A binder for this site on a bacterial DUF192 domain-containing protein has a mixed surface to cover. Aromatic and aliphatic side chains from strands and loops lie among charged groups and exposed backbone, so nonpolar packing has to be reconciled with the need of polar atoms for partners.

Target sequence: MLFIYPQEQNLSFWMKNTKIPLSIAFINSEEIITQIDSMTPYSLMSHTSKEKVKYALEMEQGWFSKNGIEVGNKVDLSPEIRSLKTE

Starting binder sequence: SFFHRNNLGGLNIDVEALTDYVVRRLREEGLESSIEELEVMMDAFVDYLEENGVTLSHREQNYLMTMAGRFFIDEGKDFTDEGLEDFKRAIIQ

Predicted complex (target, then binder):
Amino acid sequence: MLFIYPQEQNLSFWMKNTKIPLSIAFINSEEIITQIDSMTPYSLMSHTSKEKVKYALEMEQGWFSKNGIEVGNKVDLSPEIRSLKTE
Amino acid sequence: SFFHRNNLGGLNIDVEALTDYVVRRLREEGLESSIEELEVMMDAFVDYLEENGVTLSHREQNYLMTMAGRFFIDEGKDFTDEGLEDFKRAIIQ
Repeated sequence: MLFIYPQEQNLSFWMKNTKIPLSIAFINSEEIITQIDSMTPYSLMSHTSKEKVKYALEMEQGWFSKNGIEVGNKVDLSPEIRSLKTE
Repeated sequence: SFFHRNNLGGLNIDVEALTDYVVRRLREEGLESSIEELEVMMDAFVDYLEENGVTLSHREQNYLMTMAGRFFIDEGKDFTDEGLEDFKRAIIQ
């Protein structure tokens, strides 16, 4: 699931009512991953980006590692952004 | 408002009762950190909405969590009745 913000800011996420283990990548406006957190199902613990970022991408836990994606990698979000246009 | 932008604008939420519930939860926990206060405040807020027939999606909850983090942590607003009123006004009205 991709989250998009109008400007760079600190983002905060939790797992209230979420049963599937997720990982989150915090991504700046240059589409560079600045942080990756693993999030425990049902946890109320907040996961906050340490740097100001524009995007957050949630994937199932292990997806970033399986695809060789690490902090500092550049990602192409343009397909995901185009698919998330709201009415 | 957050509610309006997320197609929640037709909801009839007692804003004063919501604030009282959240304030009570915060006082019961006796918290020492702003992050713990944020977590309890948001948990109480979401629980109150669910008990009153409003279920926020995962997406809606986390946009709201980020707004709360910006308001209470980044901008340093207090978890007082006034600070909670201001936040509530921003997301409902």

The starting design, a 93-residue minibinder, meets the site with helices 3 and 4. Every structure here, like every gain, loss or tie, is a computational estimate and not a measurement. Each candidate is built on and compared with the incumbent, the best design up to that point.

## Candidate 1: V46I+D47W+T66F

On binder helix 3, Val46 packs against target Lys16 and Asp47 forms a salt bridge with it. On helix 4, Thr66 touches target Tyr5 and Leu11 and hydrogen-bonds to the Ser12 backbone. The candidate ranks far lower, with no reliable bound arrangement. Trp cannot pair with a charge and Phe has no hydroxyl, so lost polar partners are a plausible cause, as is added bulk.

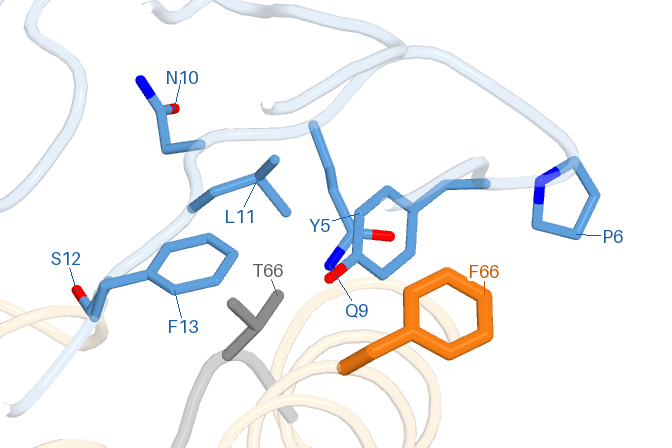
T66F beside target Tyr5, Leu11 and Ser12, with the old side chain in gray, the new one in orange and target residues in blue. Throughout, dashed lines are the polar contacts of just the one model drawn; the discussion ignores those that don't recur across predictions.

## Candidate 2: M42Y+V46E+R59M

Binder Met42 and Val46, on helix 3, rest against target Trp14 and Lys16, respectively. Arg59, on helix 4, lies along target Met1 and Phe3 and hydrogen-bonds to the Leu2 backbone. The substitutions are predicted to weaken binding sharply, and the binder's placement becomes uncertain. Met lacks arginine's hydrogen-bond donors and Tyr is stiffer than Met, though no single cause can be isolated.

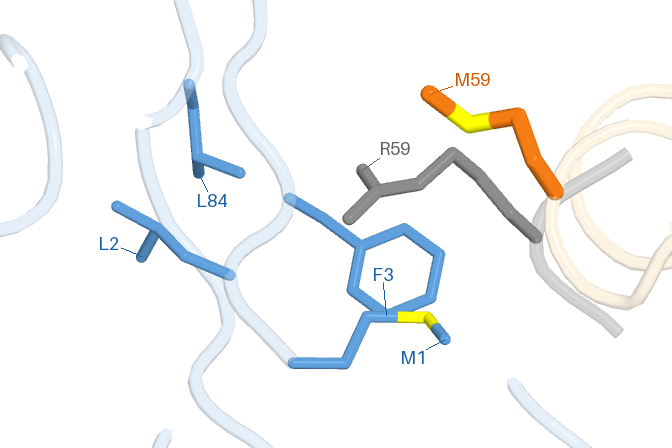
R59M, overlaid on the incumbent's pose, near target Met1, Leu2 and Phe3.

## Candidate 3: D43Y+R59L+R70K

Binder Asp43, on helix 3, touches target Trp14 and Leu44 and pairs with Lys16. On helix 4, Arg59 engages the target's first residues and Arg70 hydrogen-bonds to target Gln9. This set comes out far behind in the prediction, without a trustworthy complex. Tyr may crowd the space beside Trp14, while Leu cannot reproduce arginine's backbone bond.

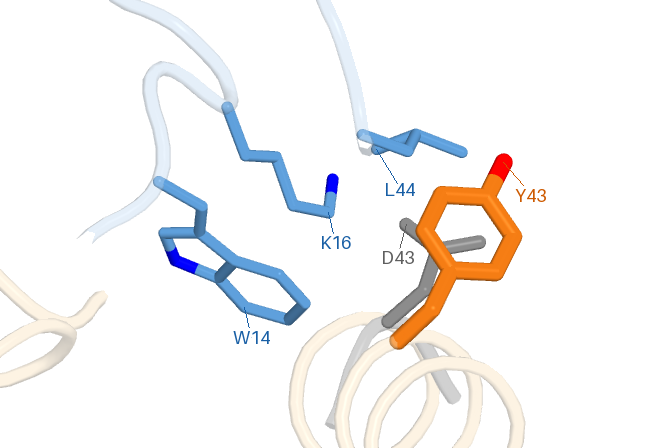
D43Y with target Trp14, Lys16 and Leu44.

## Candidate 4: E39L+Q61N

Binder Glu39, on helix 3, lies against target Leu44, Met45 and Ser46, bonding to the serine's side chain and backbone. Gln61, on helix 4, hydrogen-bonds to target Trp14. The pair is expected to hurt badly, and no dependable pose emerges. Leu offers the serine no polar partner, and the shorter Asn may not reach as far as Gln.

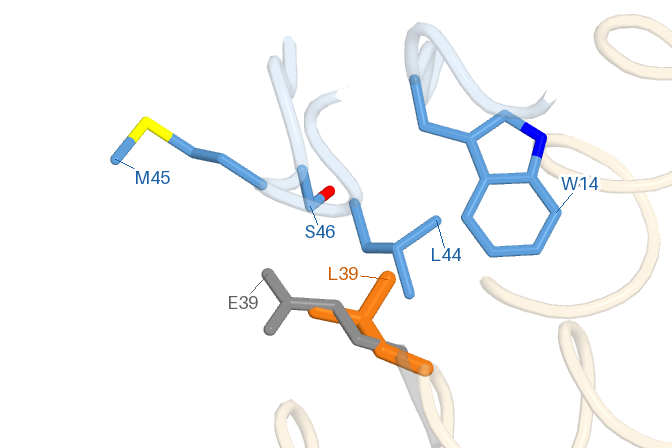
E39L with target Trp14, Leu44, Met45 and Ser46.

## Candidate 5: M42I+N62Y

Binder Met42 contacts target Trp14. Asn62, on helix 4, sits against target Phe3 and Phe13 while hydrogen-bonding to the Trp14 backbone. The candidate ranks much lower and is not docked with any certainty. Aromatic neighbors might seem to invite Tyr, but its ring probably cannot fit while preserving the backbone bond. Branched Ile may also suit Trp14 less than flexible Met.

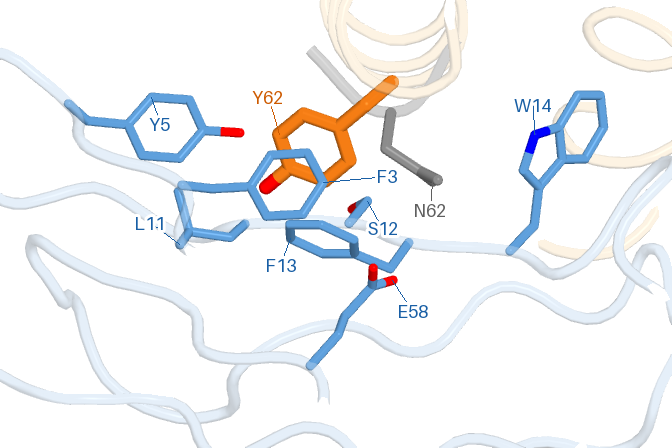
N62Y, overlaid on the incumbent's pose, among target Phe3, Phe13, Trp14 and Glu58.

## Candidate 6: E39N+G69H+D74T

Binder Glu39 holds the target loop around Ser46. On helix 4, Gly69 has no steady target contact and Asp74 only grazes target Asn10. Predicted binding is essentially unchanged, and the starting design remains the incumbent.

Asn39 keeps a hydrogen bond to target Ser46 but gives up the packing and the backbone bond. His69 reaches target Ser12, while Thr74 makes no lasting contact. Binder Met65 also loses touch with target Ser12, and Arg70 with target Gln9. Gains and losses may cancel.

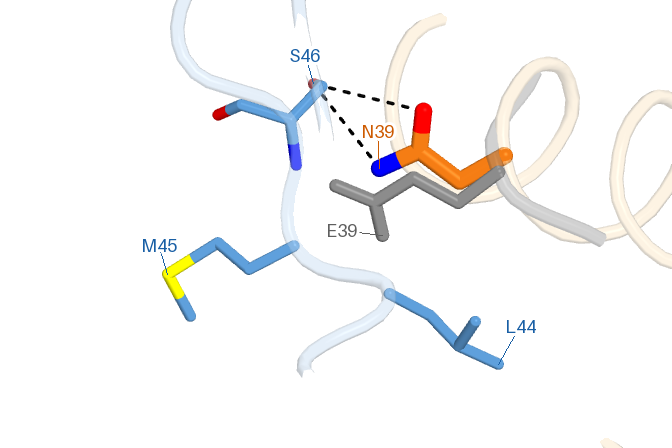
E39N with target Leu44, Met45 and Ser46.

## Candidate 7: M42W+H58Y+T66N

Binder Met42 touches target Trp14, and Thr66 bonds to the target's Ser12 backbone. His58, on binder helix 4, packs against target Met1 and Glu58 and hydrogen-bonds to target Thr18 and Glu58. The prediction puts this candidate far behind, with its binding mode unresolved. The larger rings may not fit, and Asn, although polar, lacks threonine's shape.

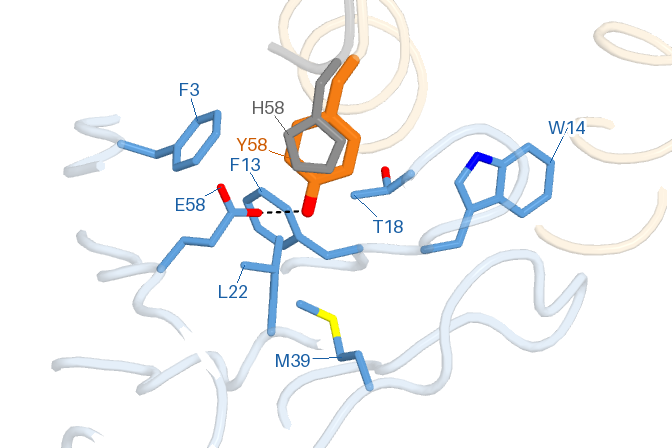
H58Y near target Phe3, Thr18, Leu22 and Glu58.

## Candidate 8: M42F+N62A+T66V

Binder Met42 lies on target Trp14, while Asn62 and Thr66 bond to the target backbone at Trp14 and Ser12. A large weakening of binding is predicted, and no credible pose remains. Val is about the size of Thr but has no hydroxyl, and Ala has no amide. Stranded target backbone groups could explain the result, although Phe42 may contribute.

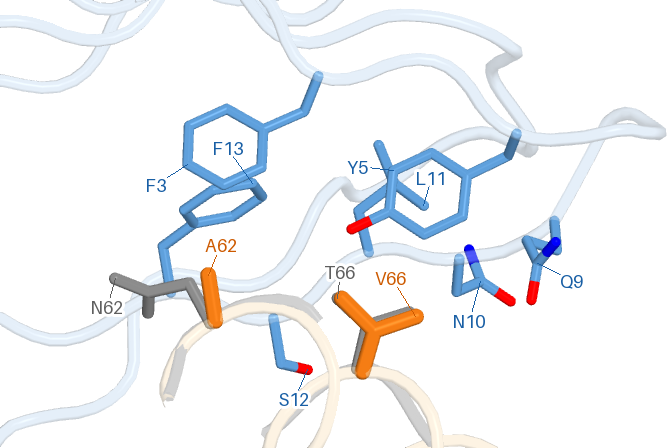
T66V and N62A, overlaid on the incumbent's pose, near target Phe3, Tyr5, Leu11, Ser12 and Phe13.

## Candidate 9: E39W+N62Y+Y63F

Binder Glu39 bonds to target Ser46, and Asn62 to the target's Trp14 backbone. Tyr63, on helix 4, packs on target Phe3 and Tyr5 and bonds to the Ile4 backbone. The candidate ranks far below the incumbent and cannot be placed reliably. Each substitution removes or displaces a hydrogen-bonding group, so the result says little about Y63F alone.

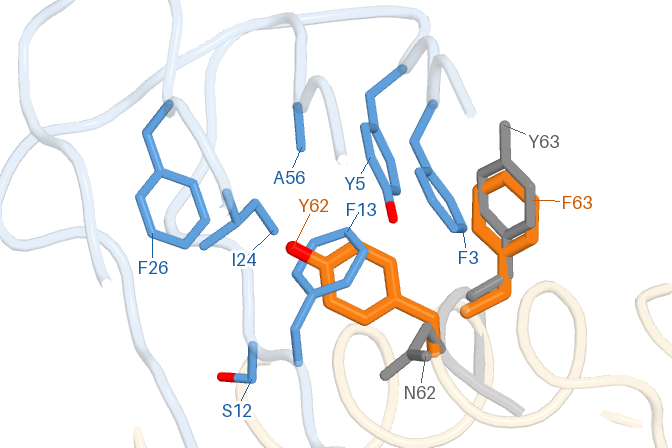
N62Y and Y63F, overlaid on the incumbent's pose, near target Phe3, Tyr5, Ser12 and Phe13.

## Candidate 10: Y63R+G69H+R70N

On binder helix 4, Tyr63 lies against target Phe3 and Tyr5, Gly69 makes no stable contact, and Arg70 bonds to target Gln9. The combination is predicted to strengthen binding and becomes the incumbent.

His69 packs on target Ser12 and Thr48, Asn70 keeps the Gln9 bond, and Arg63 only brushes target Tyr5. Binder Gln61 trades its bond to target Trp14 for one to the Lys16 backbone, and Glu39 loses contact with target Leu44. Histidine may help by filling space that glycine leaves empty, but it is also present in the tied candidate 6 and cannot take sole credit.

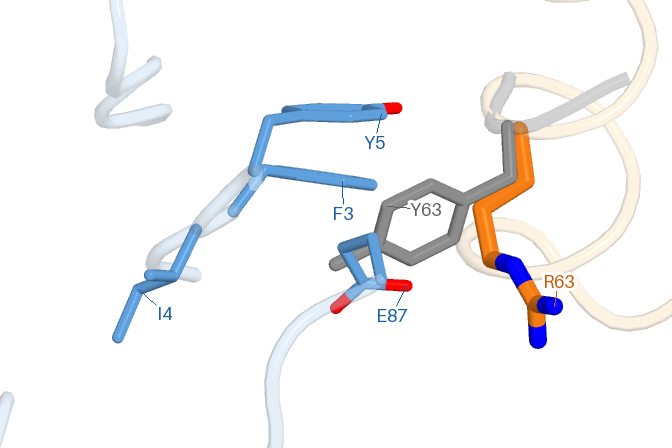
Y63R with target Phe3, Ile4, Tyr5 and Glu87.

## Candidate 11: D43S+N62Q+A90R

Binder Asp43 pairs with target Lys16, and Asn62 bonds to the target's Trp14 backbone beside Phe3 and Phe13. Ala90, on helix 5, is off the interface. This candidate comes out ahead in the prediction, and all its substitutions carry forward.

Ser43 packs on target Trp14, Lys16 and Leu44, with a hydrogen bond to Lys16 replacing the salt bridge. Gln62 keeps the backbone bond, touches target Trp14 and adds a bond to target Glu58, probably thanks to its extra methylene. Arg90 stays clear of the target. Binder Glu39 regains target Leu44, while His58 stops packing on target Thr18.

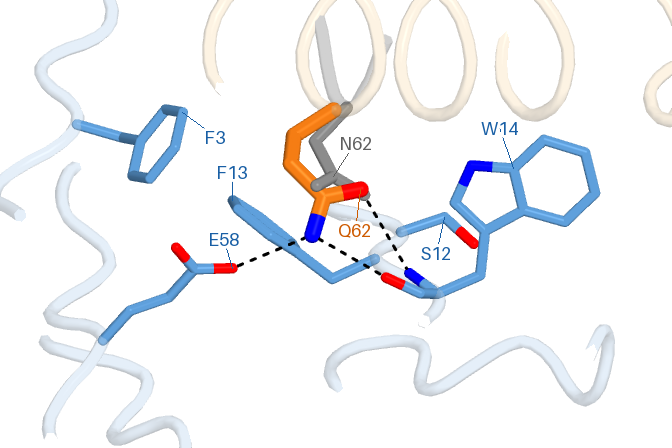
N62Q among target Phe3, Phe13, Trp14 and Glu58.

## Candidate 12: Q62N+M67N+N70K

On binder helix 4, Gln62 links the target's Trp14 backbone and Glu58, Met67 has no regular target partner, and Asn70 bonds to target Gln9. These substitutions are expected to hurt, so the incumbent stays.

Asn62 retains the backbone bond but misses target Glu58, Lys70 scarcely meets target Gln9, and Asn67 makes no contact. Binder Gln61 stops packing on target Lys16, although His58 recovers target Thr18. The result fits a preference for glutamine's reach at 62, without separating that from the lost Gln9 bond.

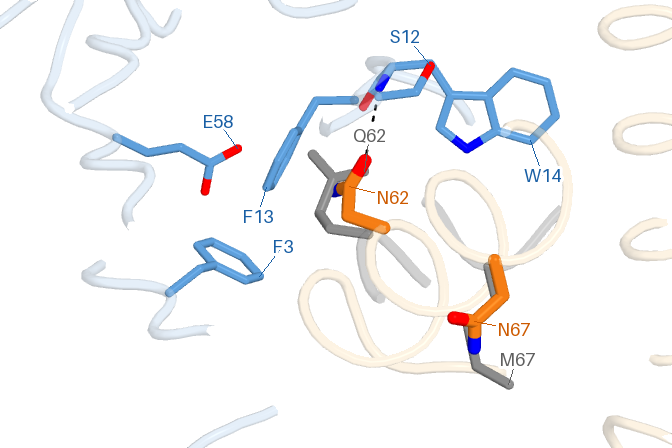
Q62N and M67N, with target Phe3, Phe13, Trp14 and Glu58.

## Candidate 13: D81E+K88I

Binder Asp81 and Lys88 sit on helix 5, and neither has a steady target contact. The candidate ranks higher and takes over as the incumbent. The new residues also stay off the target, though binder Met65 gains packing on target Ser46. An indirect effect through the binder's fold is possible, but the contacts do not establish a cause.

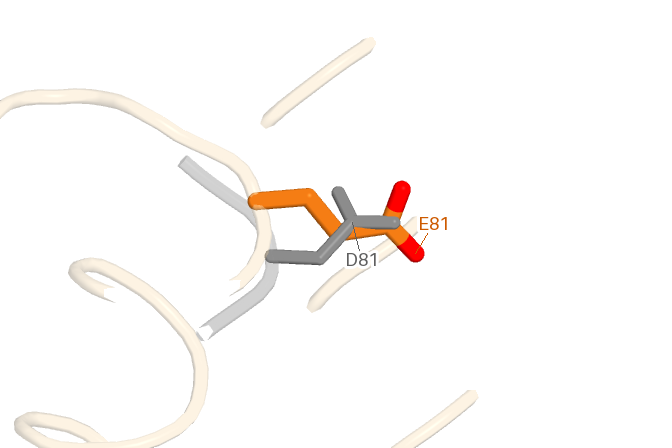
D81E, with no target residue close enough to be drawn.

## Candidate 14: S33D+E36R+I91V

Binder Ser33 is in a loop, Glu36 on helix 3 and Ile91 on helix 5, all without lasting target contacts. The prediction comes out about level, and the substitutions are not kept. None of the replacements engages the target, which may explain the tie. Binder Arg63 picks up packing on target Phe3 to no evident benefit.

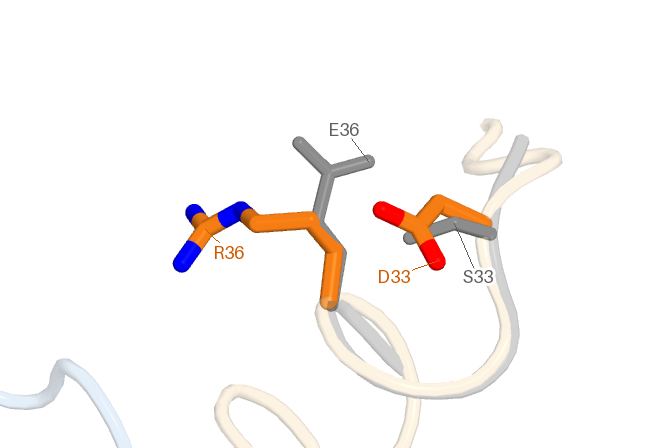
S33D and E36R, with no target residue within drawing range.

## Candidate 15: R27E+E32K+D86E

Binder Arg27 on helix 2, Glu32 in a loop and Asp86 on helix 5 are all outside the interface. Changing them is predicted to weaken binding. The new side chains remain off the target, and binder Arg63 again touches target Phe3. These contacts do not account for the decline, though the charge reversals might disturb the binder itself.

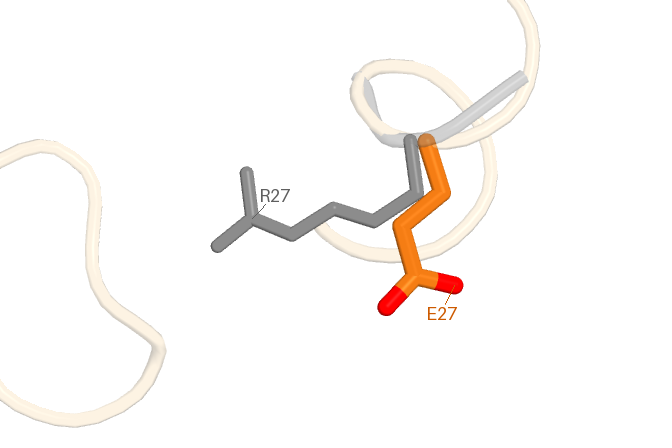
R27E, with no target residue near enough to show.

## Candidate 16: E39D+H58L+D74G

Binder Glu39 bonds to target Ser46, His58 bonds to target Thr18 and Glu58, and Asp74 skims target Asn10. The candidate falls far behind in the prediction and has no well-defined pose. Leu cannot make histidine's hydrogen bonds, and Gly may loosen helix 4. Asp shortens the reach at 39, but the similarly short Asn is tolerated in candidate 6, so length alone is an unlikely explanation.

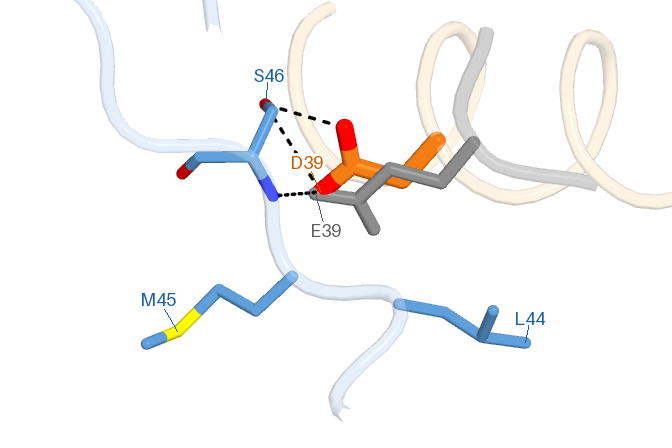
E39D beside target Leu44, Met45 and Ser46.

## Candidate 17: S43A+V46A+E50A

Along binder helix 3, Ser43 hydrogen-bonds to target Lys16, Val46 packs against that lysine, and Glu50 bonds to target Asn17 in the incumbent. The alanine version ranks lower. Ala43 and Ala46 preserve the packing partners, but the bonds to target Lys16 and Asn17 disappear, as does binder Met65's contact with target Ser46. Packing alone seems to hold the pose, with the polar groups adding predicted strength.

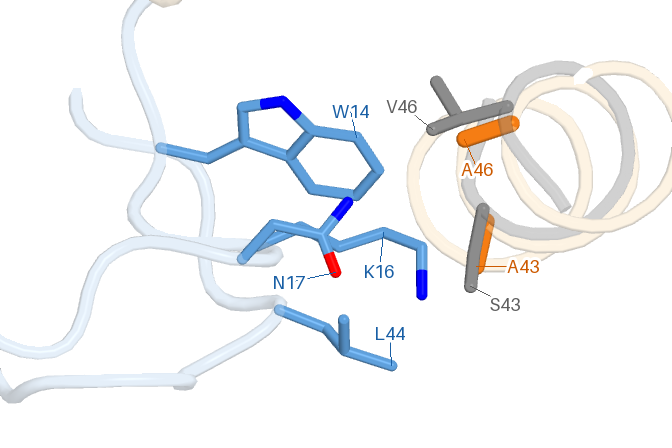
S43A and V46A with target Trp14, Lys16, Asn17 and Leu44.

## Candidate 18: R59K+Q62A

In the incumbent, binder Arg59 packs on target Met1 and Phe3, bonds to the Leu2 backbone and forms a salt bridge with Glu87. Binder Gln62 bonds to the target's Trp14 backbone and Glu58. The substitutions are expected to hurt severely.

Lys59 still touches target Met1 and Phe3, and Ala62 still touches target Phe3 and Phe13, but their polar links are all gone. Binder Ser43 also loses target Lys16 and Glu39 loses target Leu44, while Gln61 regains its bond to target Trp14. Positive charge at 59 and nonpolar contact at 62 appear insufficient, at least in combination.

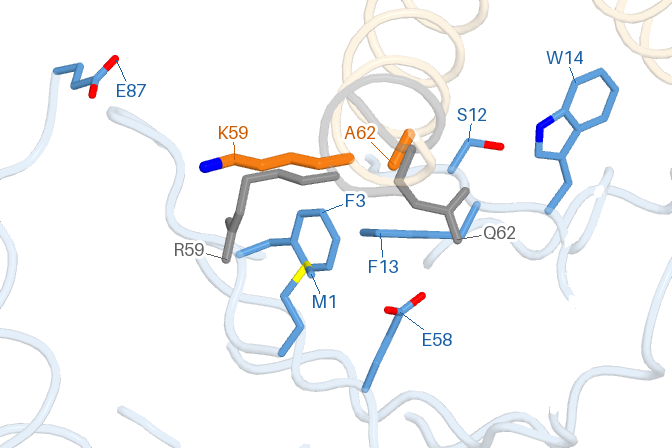
Q62A and R59K near target Met1, Phe3, Phe13, Trp14, Glu58 and Glu87.

## The final design and what the target wants

The best design overall is candidate 13, which carries D43S+N62Q+Y63R+G69H+R70N+D81E+K88I+A90R. It ranks far higher than the starting design, and its interface is predicted with confidence.

Final binder sequence: SFFHRNNLGGLNIDVEALTDYVVRRLREEGLESSIEELEVMMSAFVDYLEENGVTLSHREQQRLMTMAHNFFIDEGKDFTEEGLEDFIRRIIQ

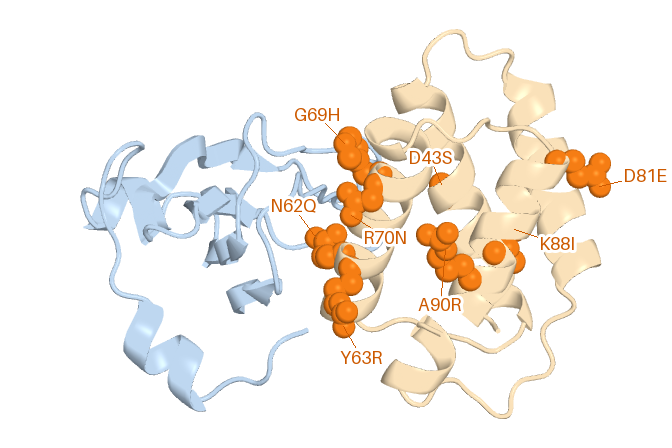
The whole final complex, with the target in pale blue, the binder in pale orange and side chains that differ from the start as orange spheres.

The predictions favor side chains that pack and hydrogen-bond at once, though substitutions are always tested in groups and each preference is an inference. On binder helix 4, Arg59, Gln62 and Thr66 meet the target backbone at Leu2, Trp14 and Ser12, respectively. Binder His58 and Gln62 satisfy target Glu58, while Arg59 and Arg63 pair with target Glu87 in the final model. Binder Gln61 bonds to the target's Lys16 backbone, Met65 covers target Ser12 through Trp14, His69 packs on target Ser12 and Thr48, and Asn70 bonds to target Gln9.

On binder helix 3, the favored pattern is a polar residue at 39 for target Ser46, flexible Met at 42 against target Trp14, and a small polar residue at 43. Binder Val46 and Asp47 attend to target Lys16, and Glu50 to target Asn17.

The predictions discourage trading these polar groups for hydrocarbon, or putting aromatic rings at binder positions 42, 43, 62 or 66, however hydrophobic the neighboring target residues look. Substitutions away from the interface can move the ranking either way and are best judged case by case.